Mutating a minibinder against a Mukerjeevirus coil containing protein

The starting design was an 85-residue minibinder that laid its second and third helices against a coil containing protein from Mukerjeevirus. All structures and outcomes here were computed, and none was checked by experiment.

Target sequence, possibly one domain of the protein: MKLMTYLLRLVRSLKKKLMREKPMSEQEVVAEIRDILVIILLCDMEHPNDIIQLKKCLKKIRKRTREKTIRKMLSVWIRLKDPSIAIERMVHLVNT

Starting binder sequence: SEPEEIEEEVEELEEELLEAGRRYRAGELELEAYKNALFLFLLGAKRRAKRAKRLGDEELARRIKRKMIERAVHVGEIIEEVERQ

Here is the predicted structure of the unmutated complex.
């Protein structure tokens, strides 16, 4: 299996999960953030389109998250101009 | 030396992922736990590749990145194999 085929499958699976309208549990939010981080770690995030896609995914997760603290963290991450800070905070959330 | 330490640390991370893969194939590890093992490997390996690049060892950084890709693809193949059973 080639890397591009693997990444396309991950992206499709993630988009399908994010199209659901039901609220996500805290555990589901953490798992989706982890899956986003896997994509980020395998890709060079140097192009503006990659950053735009990351923010779109985080907005979709926030829309489906009821937990106040997580919603606030996602809102801060989405507004940050330096995506490396957002990535570090996402890593902290997943490792906690 | 620091490049040798970096390479040893990546090998330790890789072994943890390979063990997780063996347990997942054996039905002893859940899919989400195996995905988390992949995430931890990629995170640790990426940090080591950045350290190698800061030291100016571009060849080591490229080797680590190649390993990250190889392990991620292999994890995907194992997941597909298990799901077909």

On binder helix 2, Phe39, Leu42, Leu43 and Lys46 covered a hydrophobic target patch made of Leu37, Val38, Leu41, Leu42, Val91 and Val94. On helix 3, Ile69, Ala72 and Val73 lay against target Met1, Leu3 and Tyr6. Binder Glu32, Lys65 and Glu80 formed salt bridges with target Arg34, Asp44 and Arg9, respectively.

In round 1, L42K was predicted to weaken binding severely. Binder Leu42 had nestled among target Val38, Leu41 and Leu42, and with lysine there no reliable pose emerged. Burying a charge among these nonpolar side chains was the likely cost.

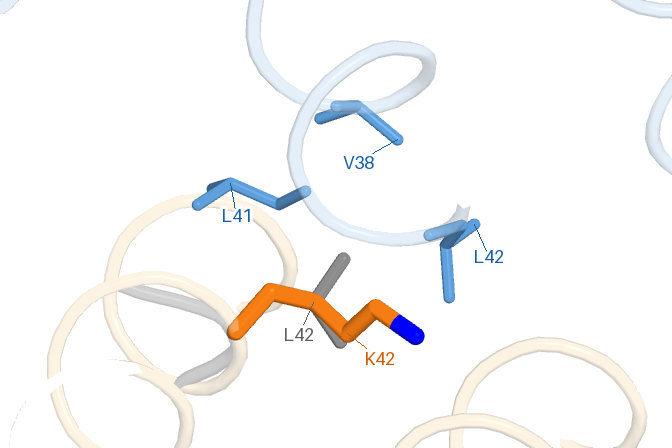
L42K overlaid on the earlier pose, with the old side chain gray, the new one orange and target Val38, Leu41 and Leu42 blue. The close-ups each come from a single predicted structure, whose polar contacts are dashed; the discussion ignores those that don't recur across predictions.

Round 2, L42F/L43N/E77D, underperformed badly in silico and could not be placed with confidence. Phenylalanine may have crowded the first leucine's site, while polar asparagine replaced the leucine that had covered target Val91. Binder Glu77 had only grazed target Met1. The three effects could not be separated.

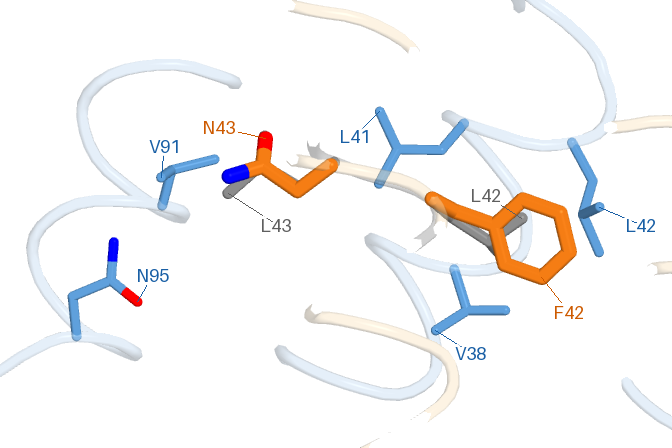
L42F/L43N with target Val38, Leu41, Leu42 and Val91.

G76A, in round 3, left predicted binding essentially unchanged. The added methyl group rested on target Tyr6, which glycine had hardly reached, but the extra contact brought no clear benefit and the mutation was not kept.

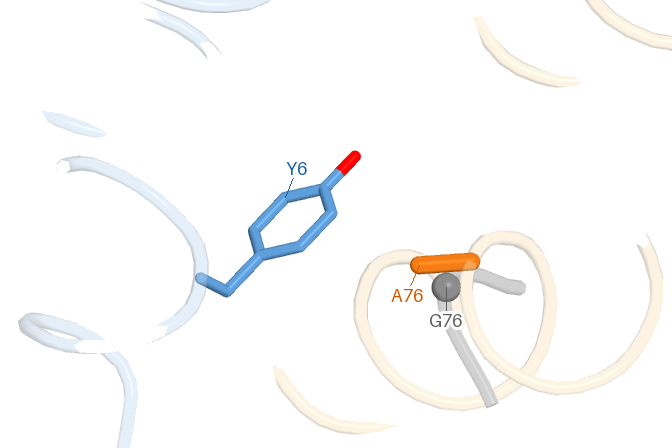
G76A beside target Tyr6.

Round 4 introduced K35Y/A72F, which was predicted to weaken binding. Binder Tyr35 removed a positive charge near target Lys17 and Arg34 and hydrogen-bonded to Asp35. Binder Phe72 lost alanine's contact with target Tyr6 and reached Leu10, Val11 and Val38. The binder shifted and lost its salt bridge to target Arg9, suggesting that the original pose could not accommodate both rings.

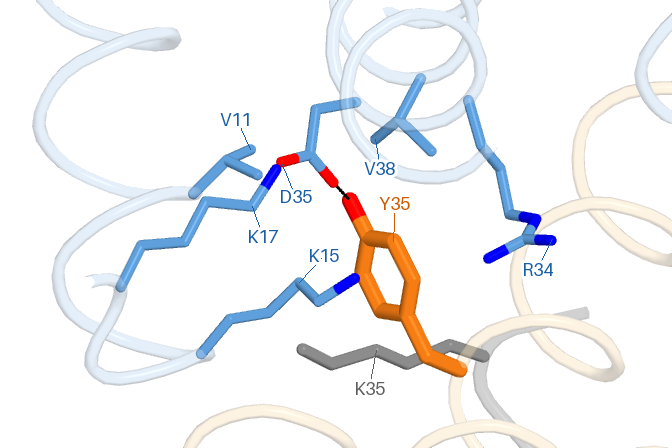
K35Y with target Lys15, Lys17, Arg34, Asp35 and Val38.

In round 5, E32L/F39K/L43R underperformed by a wide margin in silico, leaving no dependable pose. The mutations removed the acidic partner of target Arg34 and put positive charges where two nonpolar residues had covered the hydrophobic patch. Any of these could have contributed.

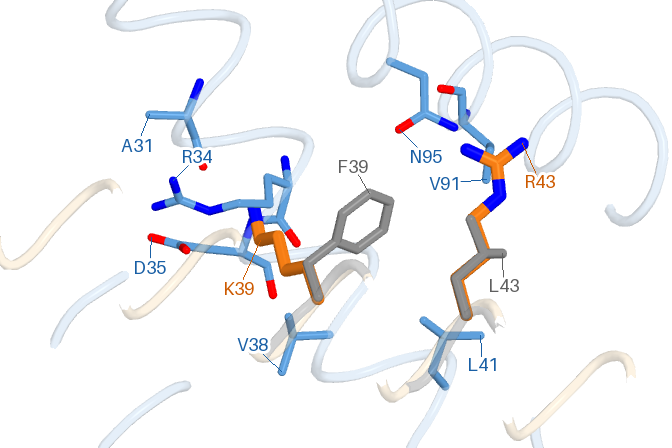
F39K/L43R overlaid on the earlier pose, with target Arg34, Val38, Leu41 and Val91.

Predicted binding weakened with F39M in round 6. The phenylalanine had spanned target Arg34, Leu37, Val38, Leu41 and Val94, whereas methionine held only Leu37 and Val94. A flexible nonpolar chain apparently could not replace the broad face of the ring.

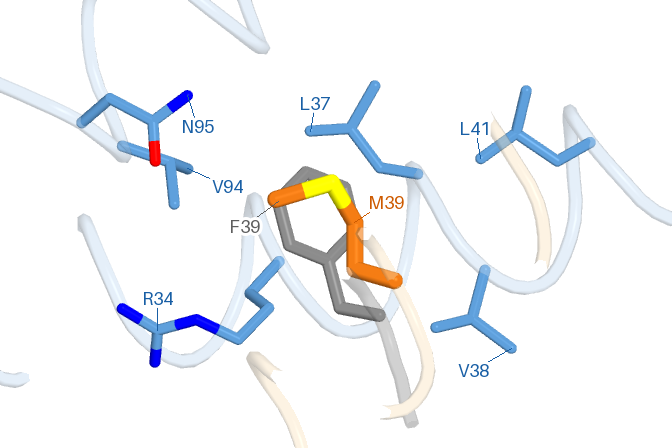
F39M with target Arg34, Leu37, Val38, Leu41 and Val94.

Round 7 tested L42Y/K46W, and the pair was predicted to weaken binding greatly. Both original side chains had touched target Leu41, and two large aromatics may have overfilled that area, or the tyrosine hydroxyl may have been buried without a partner. There was no trustworthy pose to settle the matter.

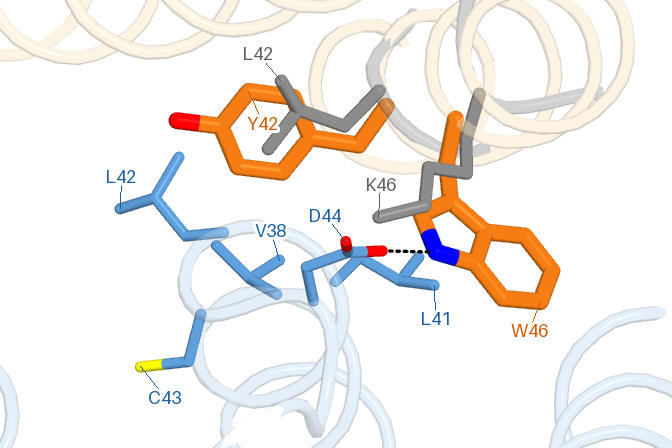
L42Y/K46W with target Val38, Leu41, Leu42 and Asp44.

F39D underperformed heavily in silico in round 8, and the binder's placement became uncertain. Aspartate is short and charged, so it probably both left the hydrophobic patch uncovered and resisted burial, despite the nearby positive charge of target Arg34.

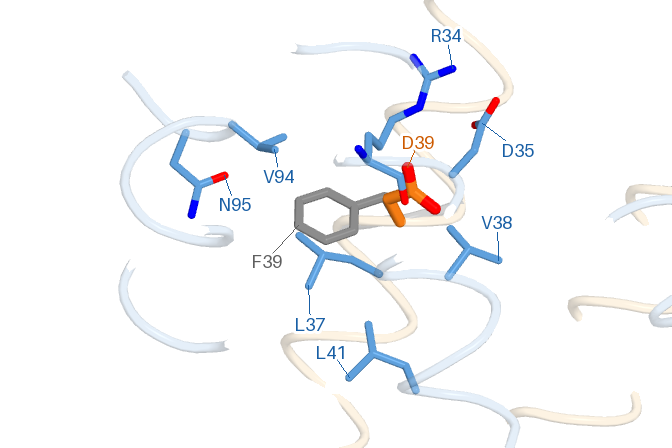
F39D overlaid on the earlier pose, with target Arg34, Leu37, Val38 and Leu41.

Round 9, K46E/A72P/E77N, performed about level with the running best in silico and was not kept. Binder Glu46 leaned on target Leu41 as lysine had, Pro72 touched target Leu3 and Tyr6, and Asn77 hydrogen-bonded to the backbone of target Met1. The tolerated charge reversal suggested that binder position 46 did not depend on a positive charge.

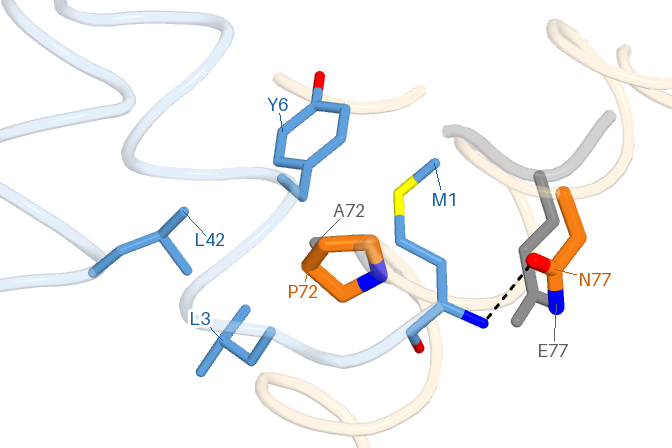
A72P/E77N with target Met1, Leu3, Tyr6 and Leu42.

In round 10, F39E/V73F was predicted to weaken binding sharply. No credible pose remained. A charge in place of binder Phe39 was again the likely cause, although extra bulk where Val73 had met target Met1 and Leu3 could not be excluded.

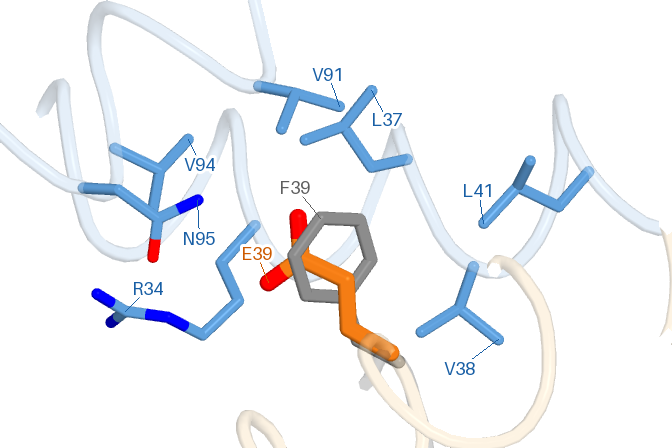
F39E with target Arg34, Leu37, Val38, Leu41 and Val94.

G76A/E77D made no appreciable difference to predicted binding in round 11. Alanine again reached target Tyr6, and aspartate, like glutamate before it, only brushed target Met1. The starting design remained the running best.

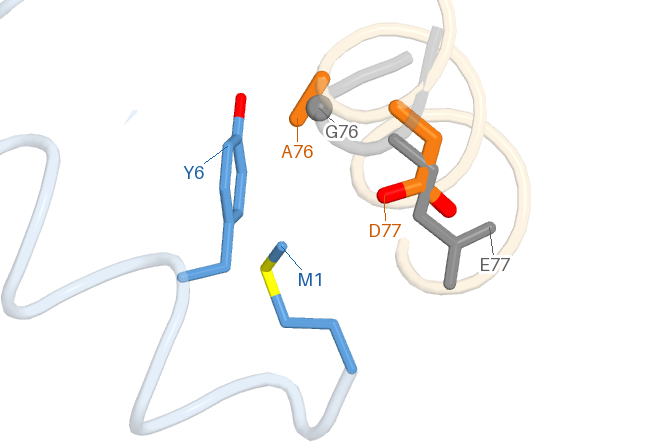
G76A/E77D with target Met1 and Tyr6.

Round 12 tested K46W, which outperformed the starting design in silico and became the running best. Lysine had rested only on target Leu41, while tryptophan also reached Ser84, Ile87 and Glu88. Binder Arg47 and Lys50 gained salt bridges to target Glu88, although some contacts with target Arg34 and Val94 were lost. The broad indole probably helped by bridging two target helices. This also implicated L42Y, alone or combined with tryptophan, in the round 7 result.

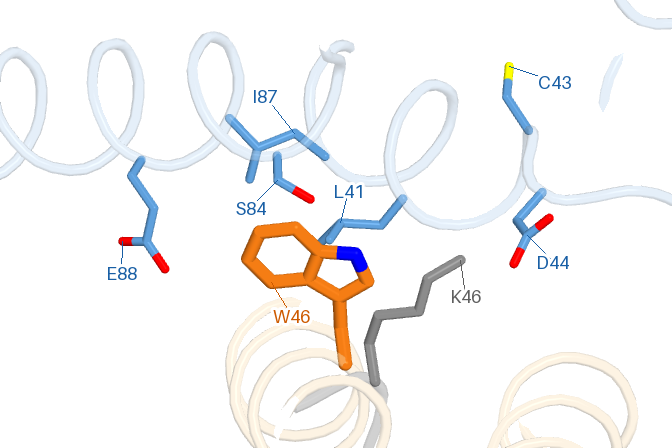
K46W with target Leu41, Ser84, Ile87 and Glu88.

In round 13, I69M roughly matched the running best in silico. Methionine preserved isoleucine's contact with target Leu3 and added Met45, but the longer reach brought no evident advantage, and isoleucine stayed.

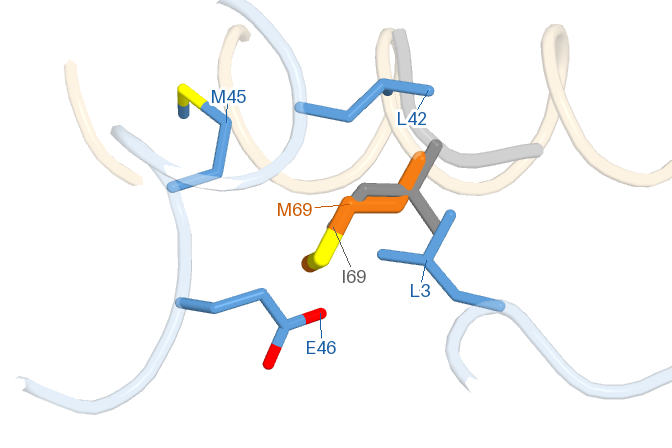
I69M with target Leu3, Leu42, Met45 and Glu46.

Round 14 introduced K65Y/M68T, which was predicted to strengthen binding and was carried forward. In the running best, binder Lys65 had lacked a steady partner and Met68 had only skimmed target Leu41 and Leu42. Both replacements settled against target Met45, and binder Lys50 switched from target Glu88 to Asp44 and Ser84. Better enclosure of the nonpolar methionine was a plausible reason, though this round could not credit either mutation alone.

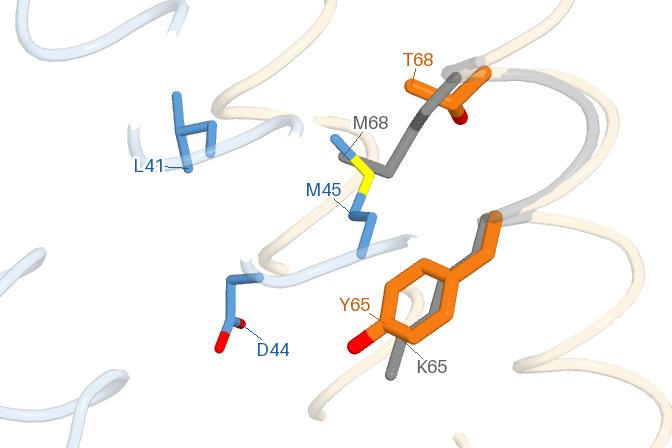
K65Y/M68T with target Leu41, Asp44 and Met45.

W46I/K50L/E80Q, in round 15, greatly underperformed the running best in silico and gave no reliable pose. It removed the indole, which by then also touched target Met45 and hydrogen-bonded to Asp44, along with the charges that had paired with target Asp44 and Arg9. The losses may have compounded.

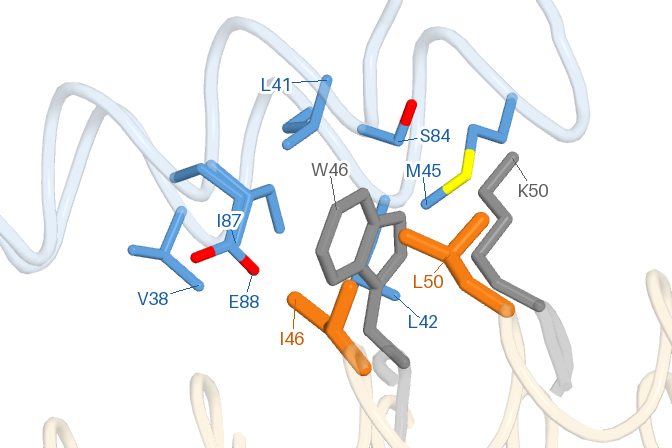
W46I/K50L with target Leu41, Met45, Ser84, Ile87 and Glu88.

In round 16, N36D/V73Y was predicted to weaken binding. Binder Asp36 turned a packing contact with target Arg34 into a salt bridge, but Tyr73 lost valine's contact with target Leu3, and binder Glu77 let go of target Met1. A poorer fit at the target's N-terminus may have outweighed the new charge pair.

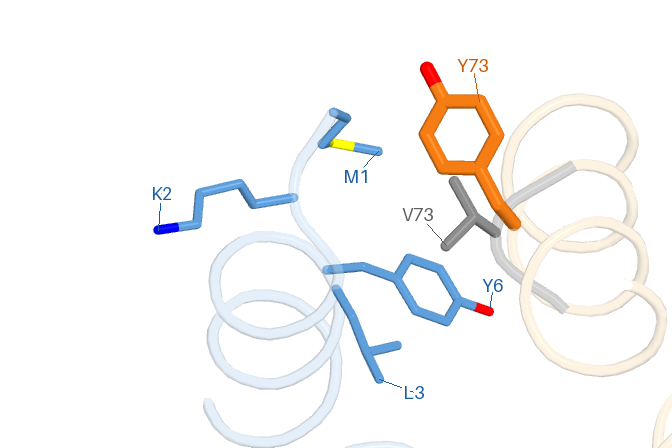
V73Y with target Met1, Lys2, Leu3 and Tyr6.

Round 17, G44A/I64L/Y65K, outperformed the running best in silico and replaced it. Binder positions 44 and 64 had no steady target contact before or after, and the restored Lys65 lay against target Met45 as tyrosine had. Binder Lys35 regained a salt bridge to target Asp35, but other contacts were lost, so the interface did not clearly explain the gain. Alanine and leucine favor helices and might have steadied the binder itself.

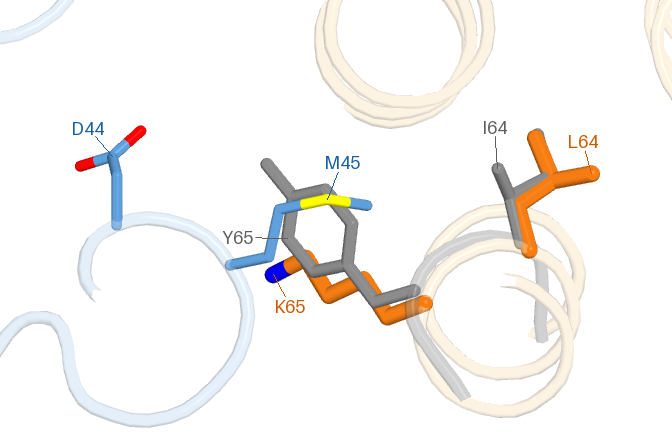
I64L/Y65K with target Asp44 and Met45.

With W46Y in round 18, predicted binding weakened sharply. Tyrosine retained most of tryptophan's partners, including the hydrogen bond to target Asp44, but no longer rested on Glu88. The contact changes seemed too modest for so large a drop, though the smaller ring may have filled the site less completely.

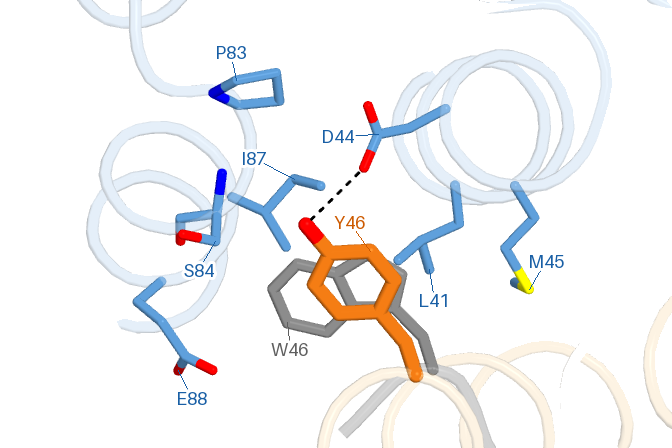
W46Y with target Leu41, Asp44, Met45, Ser84, Ile87 and Glu88.

In round 19, the reversion T68M underperformed severely in silico. Methionine still touched target Met45, but binder Trp46 lost its own contact with that residue, and Lys50 swung from target Asp44 and Ser84 back to Glu88. This single mutation showed that threonine mattered in this design, perhaps because its compact side chain left room for the neighboring contacts.

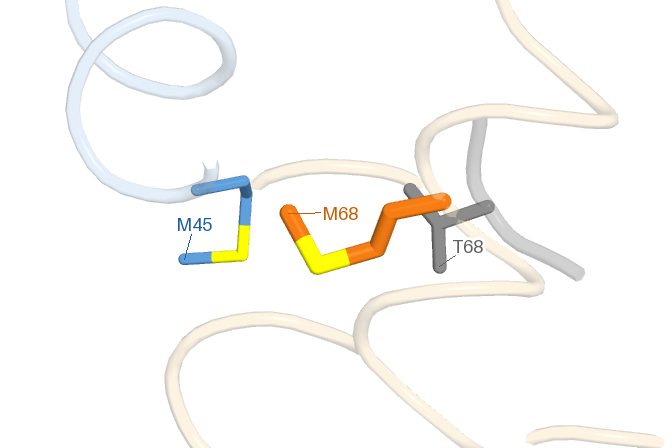
T68M beside target Met45.

The best design overall came from round 17 and carried G44A/K46W/I64L/M68T. It far outperformed the starting design in silico, and its interface was predicted with confidence.

Final binder sequence: SEPEEIEEEVEELEEELLEAGRRYRAGELELEAYKNALFLFLLAAWRRAKRAKRLGDEELARRLKRKTIERAVHVGEIIEEVERQ

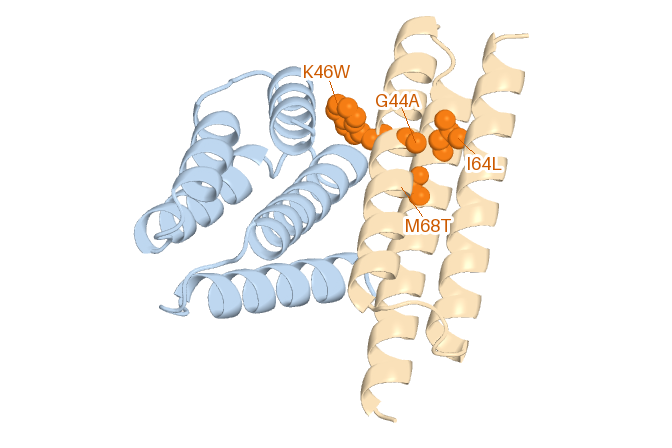
The final complex, with the target pale blue, the binder pale orange and side chains that differ from the start as orange spheres.

The predictions favored a hydrophobic core on binder helix 2: an aromatic Phe39 across target Leu37, Val38 and Leu41, an aliphatic Leu42 against target Val38 and Leu42, and Trp46 reaching from target Leu41 and Met45 to Ile87 and Glu88. Binder Leu43 covered target Val91, though it was never mutated alone. On helix 3, they favored a compact Thr68 beside target Met45. Around this core, the best design paired binder Glu32, Lys35, Arg47, Lys50 and Glu80 with target Arg34, Asp35, Glu88, Asp44 and Arg9, respectively. Binder Ala44 and Leu64 were supported only jointly with the return of Lys65.

The predictions argued against charge at binder positions 39 and 42, methionine at 39 or 68, and tyrosine in place of Trp46. Aromatics at 42, 72 and 73 also looked unfavorable, although they were tried only alongside other mutations. Small added contacts at binder positions 69 and 76 were not enough to strengthen predicted binding.